The target was a DinB family protein from an Armatimonadota bacterium.

Target sequence: MSVSSATLAQMVRNSAGALGKAASGLGEHFAWRPLDKGRSAHDQVLEVAGLYLVTKQLIETGELPPLDRSAHLTAMAEFDTPEKALKQLTDAADLLGIAVEVAPTERLQKVVALPFGPGMEKTIAEVVLMAYWNTVYHEGQVNYIQTLNA

Starting minibinder: MTFAELLQELSESIDDPEKAREVLEQILEFMKENYSGEESEYNRKFLEKILGKDNELSEVMIKHALGSLIDFEDEVVNS

Folding the sequences together gives this model.
């Protein structure tokens, strides 16, 4: 692996911090939904946190867990304030970061098939990188929500 | 105490961070004395990271540590 697991874990924690800072900066607009149909920062923070926990489970078991269609709505109901949602993001990032740091190299190199179409065979380390990419993607959307409410 | 009894005690301590820390320390020591192999090593290192932070065990951290330990018990202790 050309990137150390410590670096990968740090990337997860740092990008979660940047997303959390951007979402916290929305103030009263934390739950605002673009066009009443888009995803709020609240939605996106908890989607990212959920992705971190699924990725941790993938590291631990070596297999993608079954799709849980209710997971997002359950998280939105449980972490229903900015403080709770942002803490869930931070905690989930730290749990994933620890799993990456302590996982055997062989586990991180295991190839899994992702359910996103053909050619989506990735190592578990690459799935962690995809969680990082997803976090940065959502930071971008949250920054745009800020612009729309400036 | 058995490993299962320690996990039961942890599940009862989710809302008590100081108690949960004590139970997690007991679980870690039990694992050091009784188990070996890759699954035990991963879980022991995970617990060491959580316990070494010194700050506040959140309920989320405790719940997920418990979940990982239940999976360990099902695959290593009870198989």
């Amino acid at each position: 692996m050309s990137v150390s697991s410590a670096t990968l874990a740090q990337m997860v924690r740092n990008s979660a911090g940047a997303l959390g800072k951007a979402a916290s900066g929305l103030g009263e607009h934390f739950a605002w939904r673009p066009l009443d149909k888009g995803r709020s920062a609240h939605d996106q923070v908890l989607e990212v946190a959920g992705l971190y926990l699924v990725t941790k489970q993938l590291i631990e078991t070596g297999e993608l867990p079954p799709l849980d269609r209710s997971a997002h709505l359950t998280a939105m109901a449980e972490f229903d304030t900015p403080e709770k949602a942002l803490k869930q993001l931070t905690d989930a990032a730290d749990l994933l970061g620890i799993a990456v740091e302590v996982a055997p190299t062989e586990r991180l190199q295991k190839v899994v098939a992702l359910p996103f179409g053909p050619g989506m065979e990735k190592t578990i380390a690459e799935v962690v990188l995809m969680a990082y990419w997803n976090t940065v993607y959502h930071e971008g959307q949250v920054n745009y929500i800020q612009t729309l409410n400036a | 105490m058995t490993f299962a009894e320690l996990l039961q005690e942890l599940s009862e301590s989710i809302d008590d961070p100081e108690k949960a820390r004590e139970v997690l320390e007991q679980i870690l020591e039990f694992m050091k004395e009784n188990y070996s192999g890759e699954e035990s090593e991963y879980n022991r290192k995970f617990l060491e990271k959580i316990l070494g932070k010194d700050n506040e065990l959140s309920e989320v951290m405790i719940k997920h540590a418990l979940g990982s330990l239940i999976d360990f018990e099902d695959e290593v202790v009870n198989s």

All structures and binding effects were computed, and none was measured.

The first mutant carried Phe46Ala, in helix 3 of the binder. Phe46 had packed against the target's Lys56, Leu95, Ile98, Ala99 and Val102. Per the prediction, the edit severely compromised binding. Ala46 only grazed Ile98 and Val102, and the binder's Tyr42 lost its hydrogen bond to the target's Glu60. A methyl group probably left this largely hydrophobic patch unfilled.

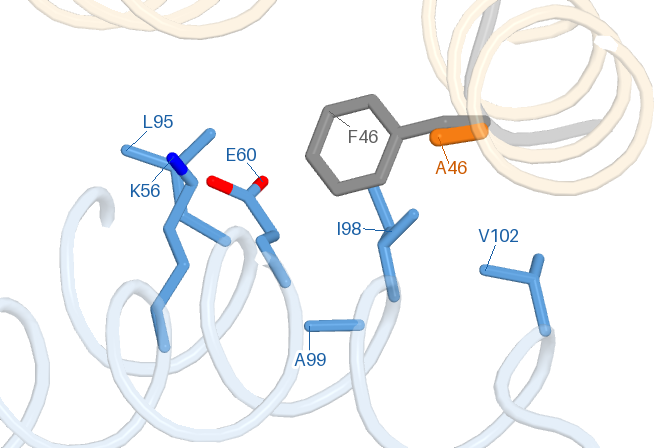
Phe46Ala near the target's Leu95, Ile98 and Val102, with the old side chain gray, the new one orange and target residues blue. Throughout, dashed lines are the polar contacts of just the one model drawn; the text follows the consensus of the predictions, so the two can differ.

The next mutant paired Phe46Leu with Lys49Ala. Lys49, on the same helix, had lain against the target's Ile98 and Val102 and formed a salt bridge with its Glu101. The predicted change in binding was a large decrease. No reliable bound arrangement emerged. Losing the ring, the salt bridge or both could have been responsible.

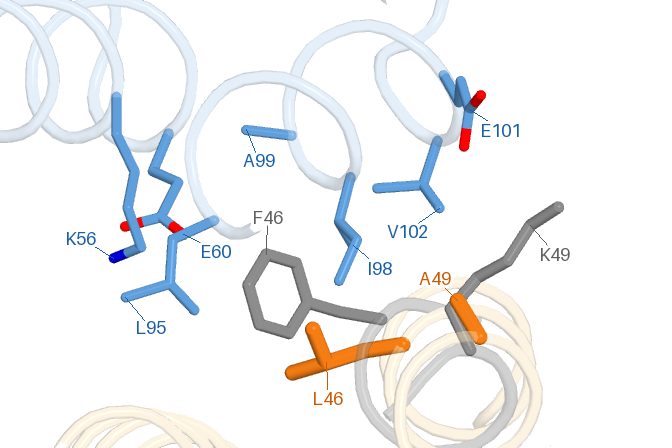
Phe46Leu and Lys49Ala with the target's Ile98, Glu101 and Val102.

Tyr42Arg replaced a helix 3 residue that hydrogen-bonded to the target's Glu60 and packed against Glu60, Ala99, Val102 and Ala103. Predicted affinity turned out lower. Arg42 kept only the packing against Glu60, suggesting that a charge complementary to the glutamate could not replace a ring covering the nonpolar residues.

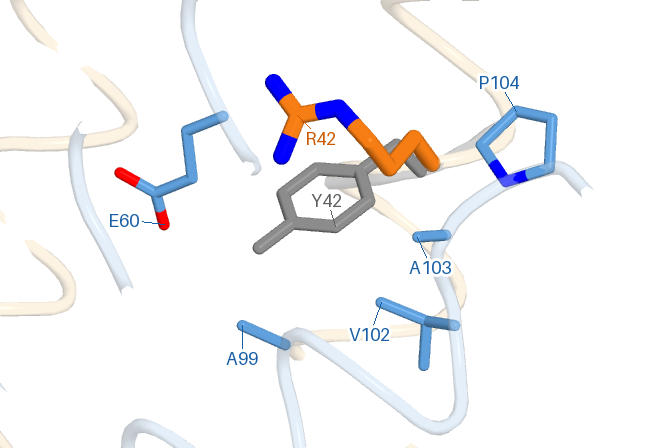
Tyr42Arg with the target's Glu60, Ala99, Val102 and Ala103.

Phe46Val put a small, branched side chain on the target patch around Leu95 and Ile98. Modelled binding went down sharply. Val46 packed against Ile98 and Val102 but fell short of Lys56, Leu95 and Ala99, so the site seemed to need reach as well as hydrophobicity.

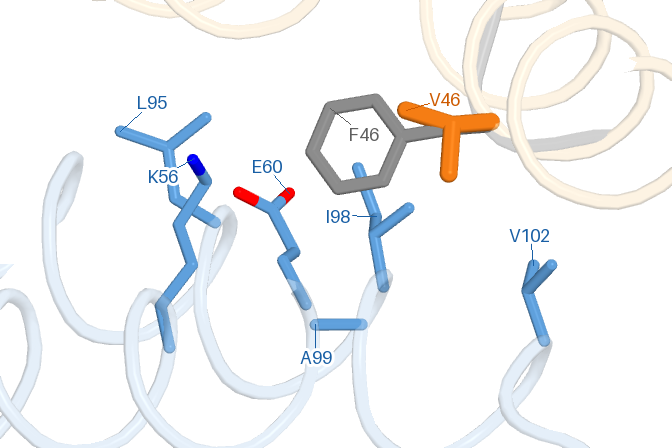
Phe46Val with the target's Lys56, Leu95, Ile98, Ala99 and Val102.

His64Val and Ser68Lys came together in helix 4. His64 had rested on the target's Leu53 and Leu95, and Ser68 had hydrogen-bonded to its Lys56 and Glu60. Expected affinity was badly compromised, and the complex could not be modelled with confidence. Valine may have been too short, or lysine repelled by Lys56, but the effects were not separated.

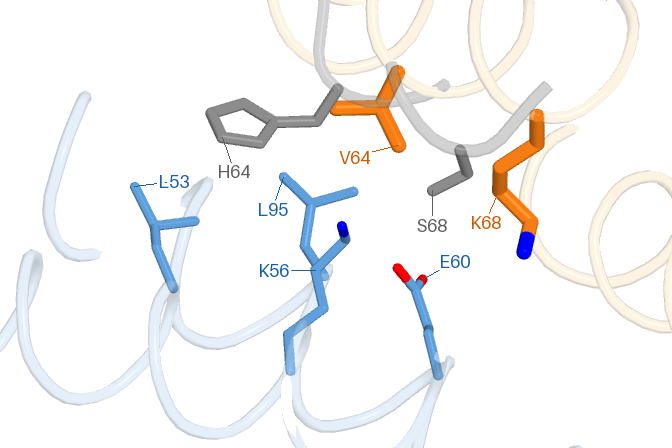
His64Val and Ser68Lys with the target's Leu53, Lys56, Glu60 and Leu95.

Tyr42Lys exchanged the ring spanning the target's Glu60, Ala99, Val102 and Ala103 for a flexible cation. In the calculations, it appeared to weaken binding greatly. No dependable pose was found. As with arginine, positive charge seemed a poor substitute for the aromatic surface.

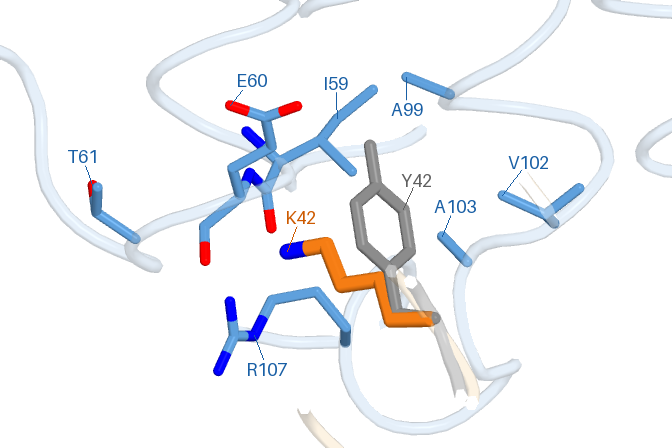
Tyr42Lys laid onto the earlier design's pose, near the target's Glu60, Ala99 and Val102.

Lys45Ser in helix 3 was combined with Met61Glu in helix 4. Lys45 had leaned on the target's Val102, and Met61 on its Asp91 and Leu95. The computed effect on binding was a steep decrease, and the binder's placement became uncertain. A carboxylate between an aspartate and a leucine was plausibly unfavorable, though the shortening at position 45 may also have mattered.

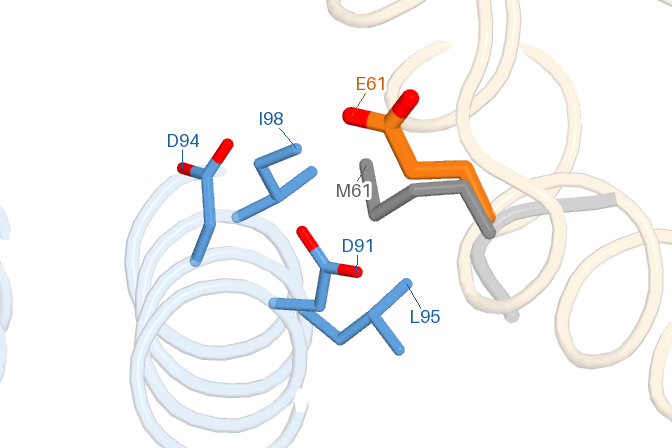
Met61Glu laid onto the earlier design's pose, near the target's Asp91, Asp94 and Leu95.

Ser58Lys changed a residue in the loop before helix 4 that hydrogen-bonded to the target's Asp91. Predicted affinity came out much lower. Lys58 formed a salt bridge with Asp91 but sat near the target's like-charged Lys87. The binder's Met61 lost its packing and its Lys53 lost a salt bridge to the target's Asp94, although a new one joined binder Glu39 to target Arg107. The longer side chain probably unseated this part of the interface.

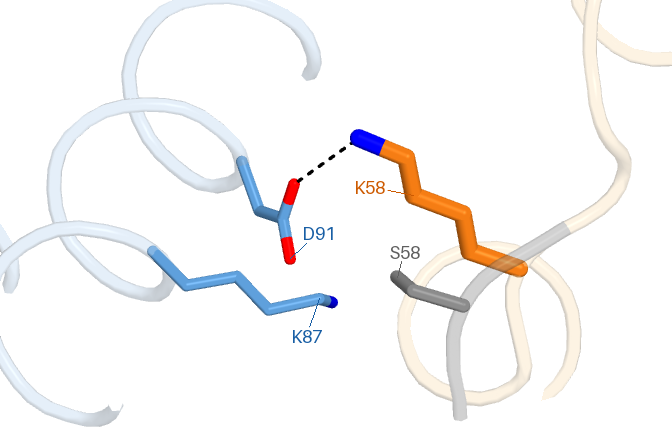
Ser58Lys with the target's Lys87 and Asp91.

Phe46Ser and His64Arg replaced two rings that both touched the target's Leu95. What followed was a large drop in predicted binding. The model gave no trustworthy complex. Removing Phe46 had been costly on its own, so the result said little about Arg64.

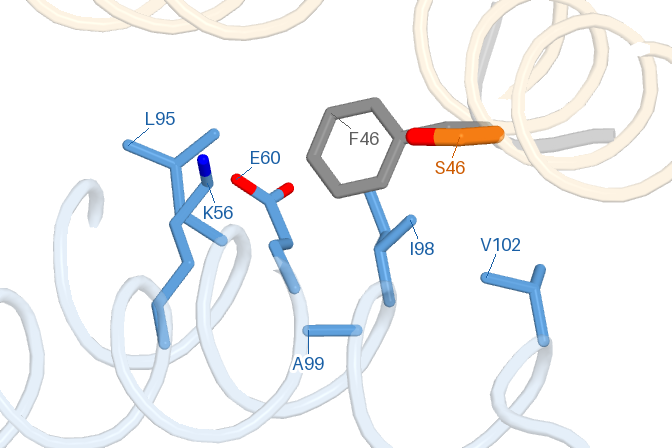
Phe46Ser with the target's Leu95, Ile98, Ala99 and Val102.

Met61Ile altered the side chain lying against the target's Asp91 and Leu95. Expected affinity was improved, and this mutant displaced the starting design as the current lead. Ile61 touched the same residues, so its contacts alone did not explain the gain. A stiffer side chain may have fitted at less entropic cost, and the binder's Asp71 no longer sat close to the target's like-charged Glu60.

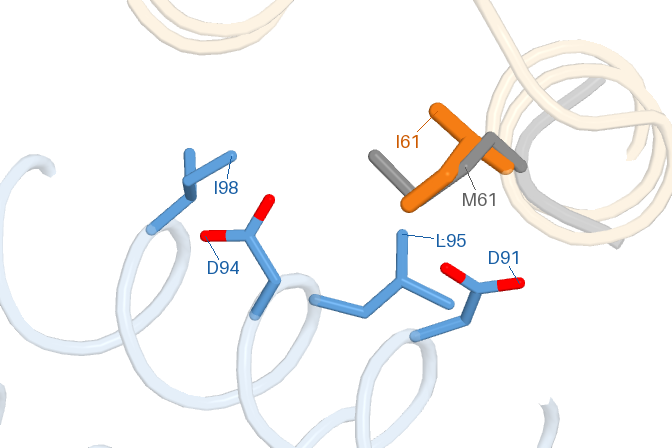
Met61Ile with the target's Asp91, Asp94, Leu95 and Ile98.

On that background, Phe46Gly removed the ring from the target's hydrophobic patch, and Lys53Asp reversed a loop charge that had paired with the target's Asp94. Per the prediction, the pair greatly compromised binding. Gly46 scarcely reached Ile98 and Val102, Asp53 made no lasting contact, and the binder's Tyr42 lost its hydrogen bond. The resemblance to Phe46Ala suggested that the missing ring could account for much of the loss.

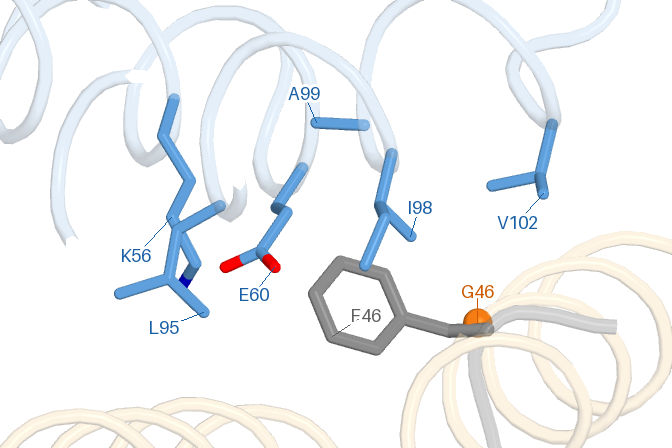
Phe46Gly with the target's Leu95, Ile98, Ala99 and Val102.

Lys49Arg kept the charge of a residue that bridged to the target's Glu101 and lay across its Ile98 and Val102. Predicted binding showed essentially no change, and the current lead kept Lys49. Arg49 preserved these contacts and added packing against Glu101. Either long cation seemed able to cover the nonpolar surface and reach the acid.

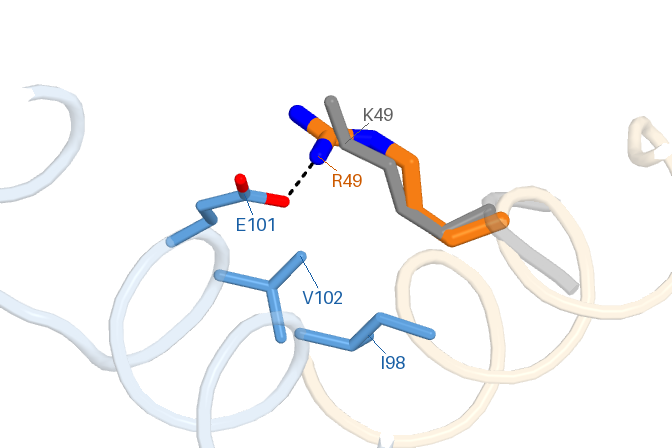
Lys49Arg with the target's Ile98, Glu101 and Val102.

Lys45Ile placed a hydrophobic residue where lysine had rested on the target's Val102. Modelled affinity turned out far lower, with no convincing bound pose. That lone contact did not explain so large a loss. Both serine and isoleucine lacked lysine's length and charge, and either property might have mattered.

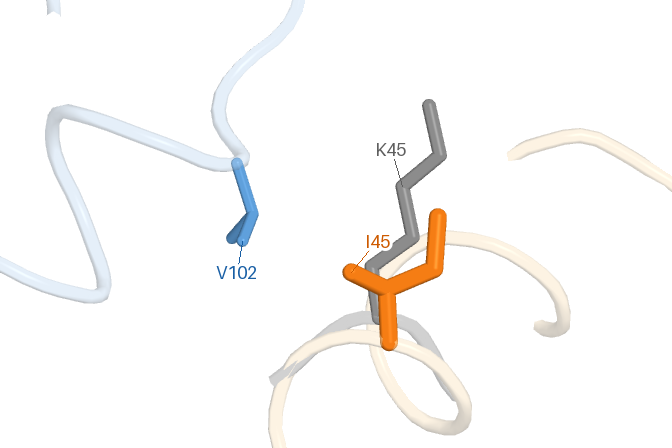
Lys45Ile with the target's Val102.

Asn43Tyr in helix 3 and Gly67Lys in helix 4 changed residues that had no steady contact with the target. Predicted binding went up, and both edits entered the current lead. Tyr43 just brushed the target's Glu60, Lys67 made no stable contact, and the binder's Phe46 lost its packing on the target's Val102. These contacts offered little explanation. The ring may have extended the interface, or replacing glycine may have steadied the helix.

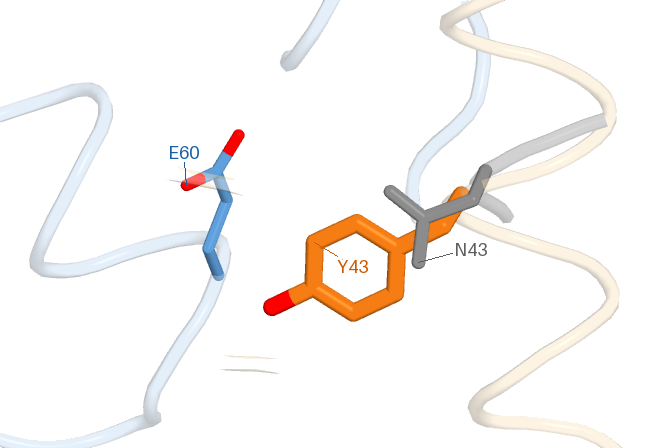
Asn43Tyr with the target's Glu60.

Glu75Arg reversed a charge late in helix 4, where the glutamate had made no lasting target contact. Computed affinity was improved, and this mutant became the current lead. Arg75 packed against the target's Thr61, the binder's Phe46 regained the target's Val102, and its Asp71 no longer lay close to the target's Glu60. The added contact and a more positive surface near that acid probably helped, even though binder Lys53 now approached target Arg13.

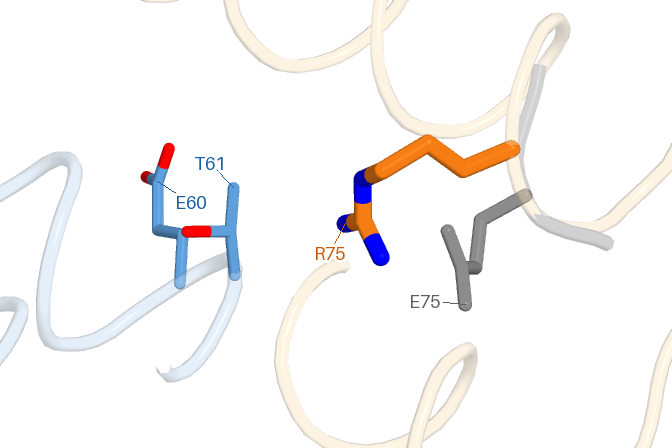
Glu75Arg with the target's Glu60 and Thr61.

Tyr43Asn and Ile61Met restored two starting residues. Tyr43 had by now been packing against the target's Glu60, and Ile61 against its Asp91 and Leu95. In the calculations, the pair appeared to weaken binding, and the current lead stood. Asn43 made no steady contact, Met61 kept the same partners, and the binder's Arg75 left the target's Thr61. This agreed with the earlier preference for Ile61 but did not isolate Tyr43.

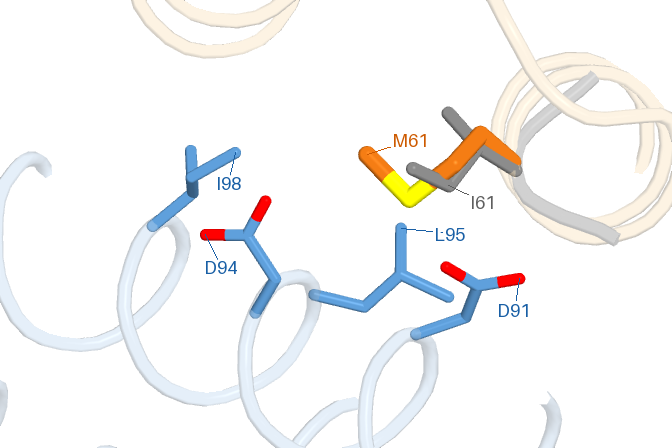
Ile61Met with the target's Asp91, Asp94, Leu95 and Ile98.

Ser58Leu and Ile61Leu changed two residues that met the target's Asp91, one through a hydrogen bond and one through packing. The predicted change in binding was a large decrease. Leu58 made no lasting contact, and Leu61 kept only the target's Leu95. The binder also lost the salt bridge from its Lys63 to the target's Glu78, and the Arg75 contact. Releasing Asp91 may have loosened helix 4, though neither edit could be blamed alone.

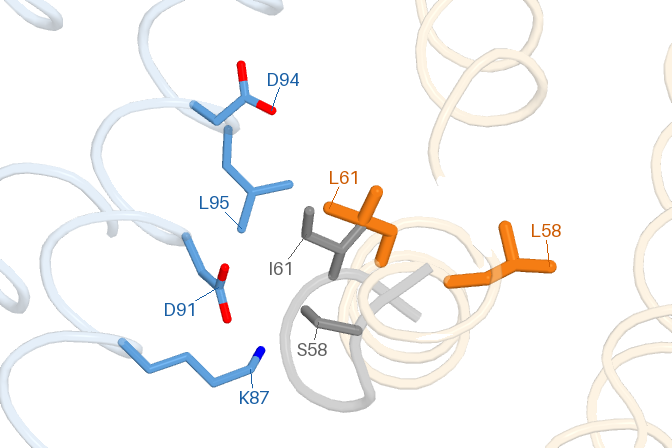
Ser58Leu and Ile61Leu with the target's Lys87, Asp91 and Leu95.

Tyr43Arg and Ser68Thr flanked the target's Glu60, which Tyr43 had packed against and which, along with its Lys56, had hydrogen-bonded to Ser68. Predicted affinity turned out lower. Arg43 hydrogen-bonded to the Glu60 backbone, and Thr68 kept the serine's bonds while adding packing, but the binder's Tyr42 lost its hydrogen bond to Glu60. Crowding around the glutamate may have outweighed the new contacts.

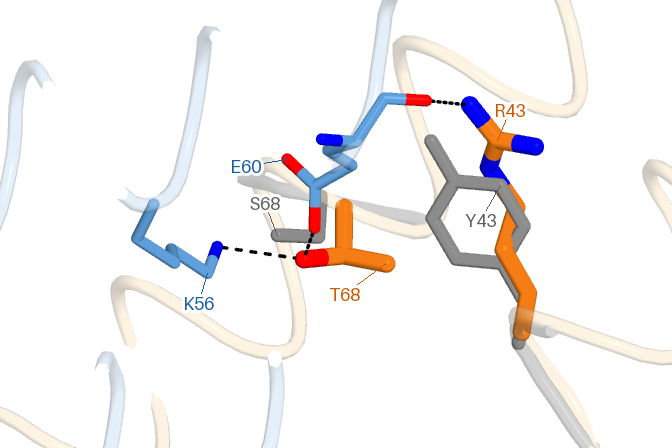
Tyr43Arg and Ser68Thr with the target's Lys56 and Glu60.

The best design overall carried Asn43Tyr, Met61Ile, Gly67Lys and Glu75Arg. It had a confidently modelled interface and was predicted to bind far better than the starting design.

Final sequence: MTFAELLQELSESIDDPEKAREVLEQILEFMKENYSGEESEYYRKFLEKILGKDNELSEVIIKHALKSLIDFEDRVVNS

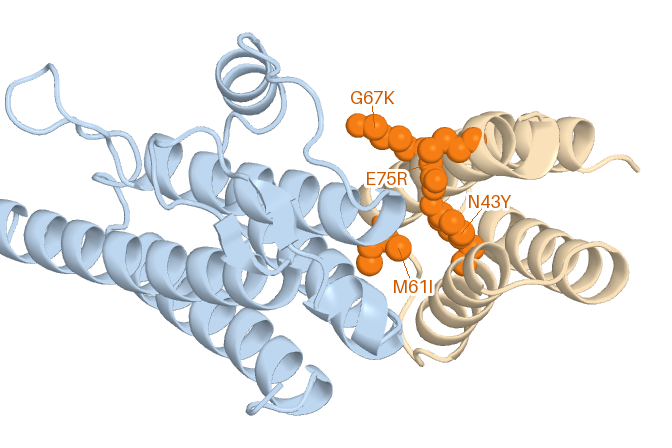
The final complex, with the target pale blue, the binder pale orange and the side chains that differ from the start as orange spheres.

The predictions favored a binder with an aromatic core: Phe46 on the target's Leu95, Ile98, Ala99 and Val102, and Tyr42 covering the adjoining surface while hydrogen-bonding to the target's Glu60. Around it they favored lysine at binder position 45, lysine or arginine at 49 for the target's Glu101, a small hydrogen-bonding serine at 58 for its Asp91, isoleucine at 61 against its Leu95, and arginine at 75 against its Thr61. Binder Tyr43 and Lys67 were supported only as a pair, and the case for keeping Lys53, His64 and Ser68 rested on combined edits. The predictions disfavored shrinking Phe46, trading Tyr42 for a cation, placing bulky residues at 58, and adding polar contacts at the expense of existing packing and hydrogen bonds.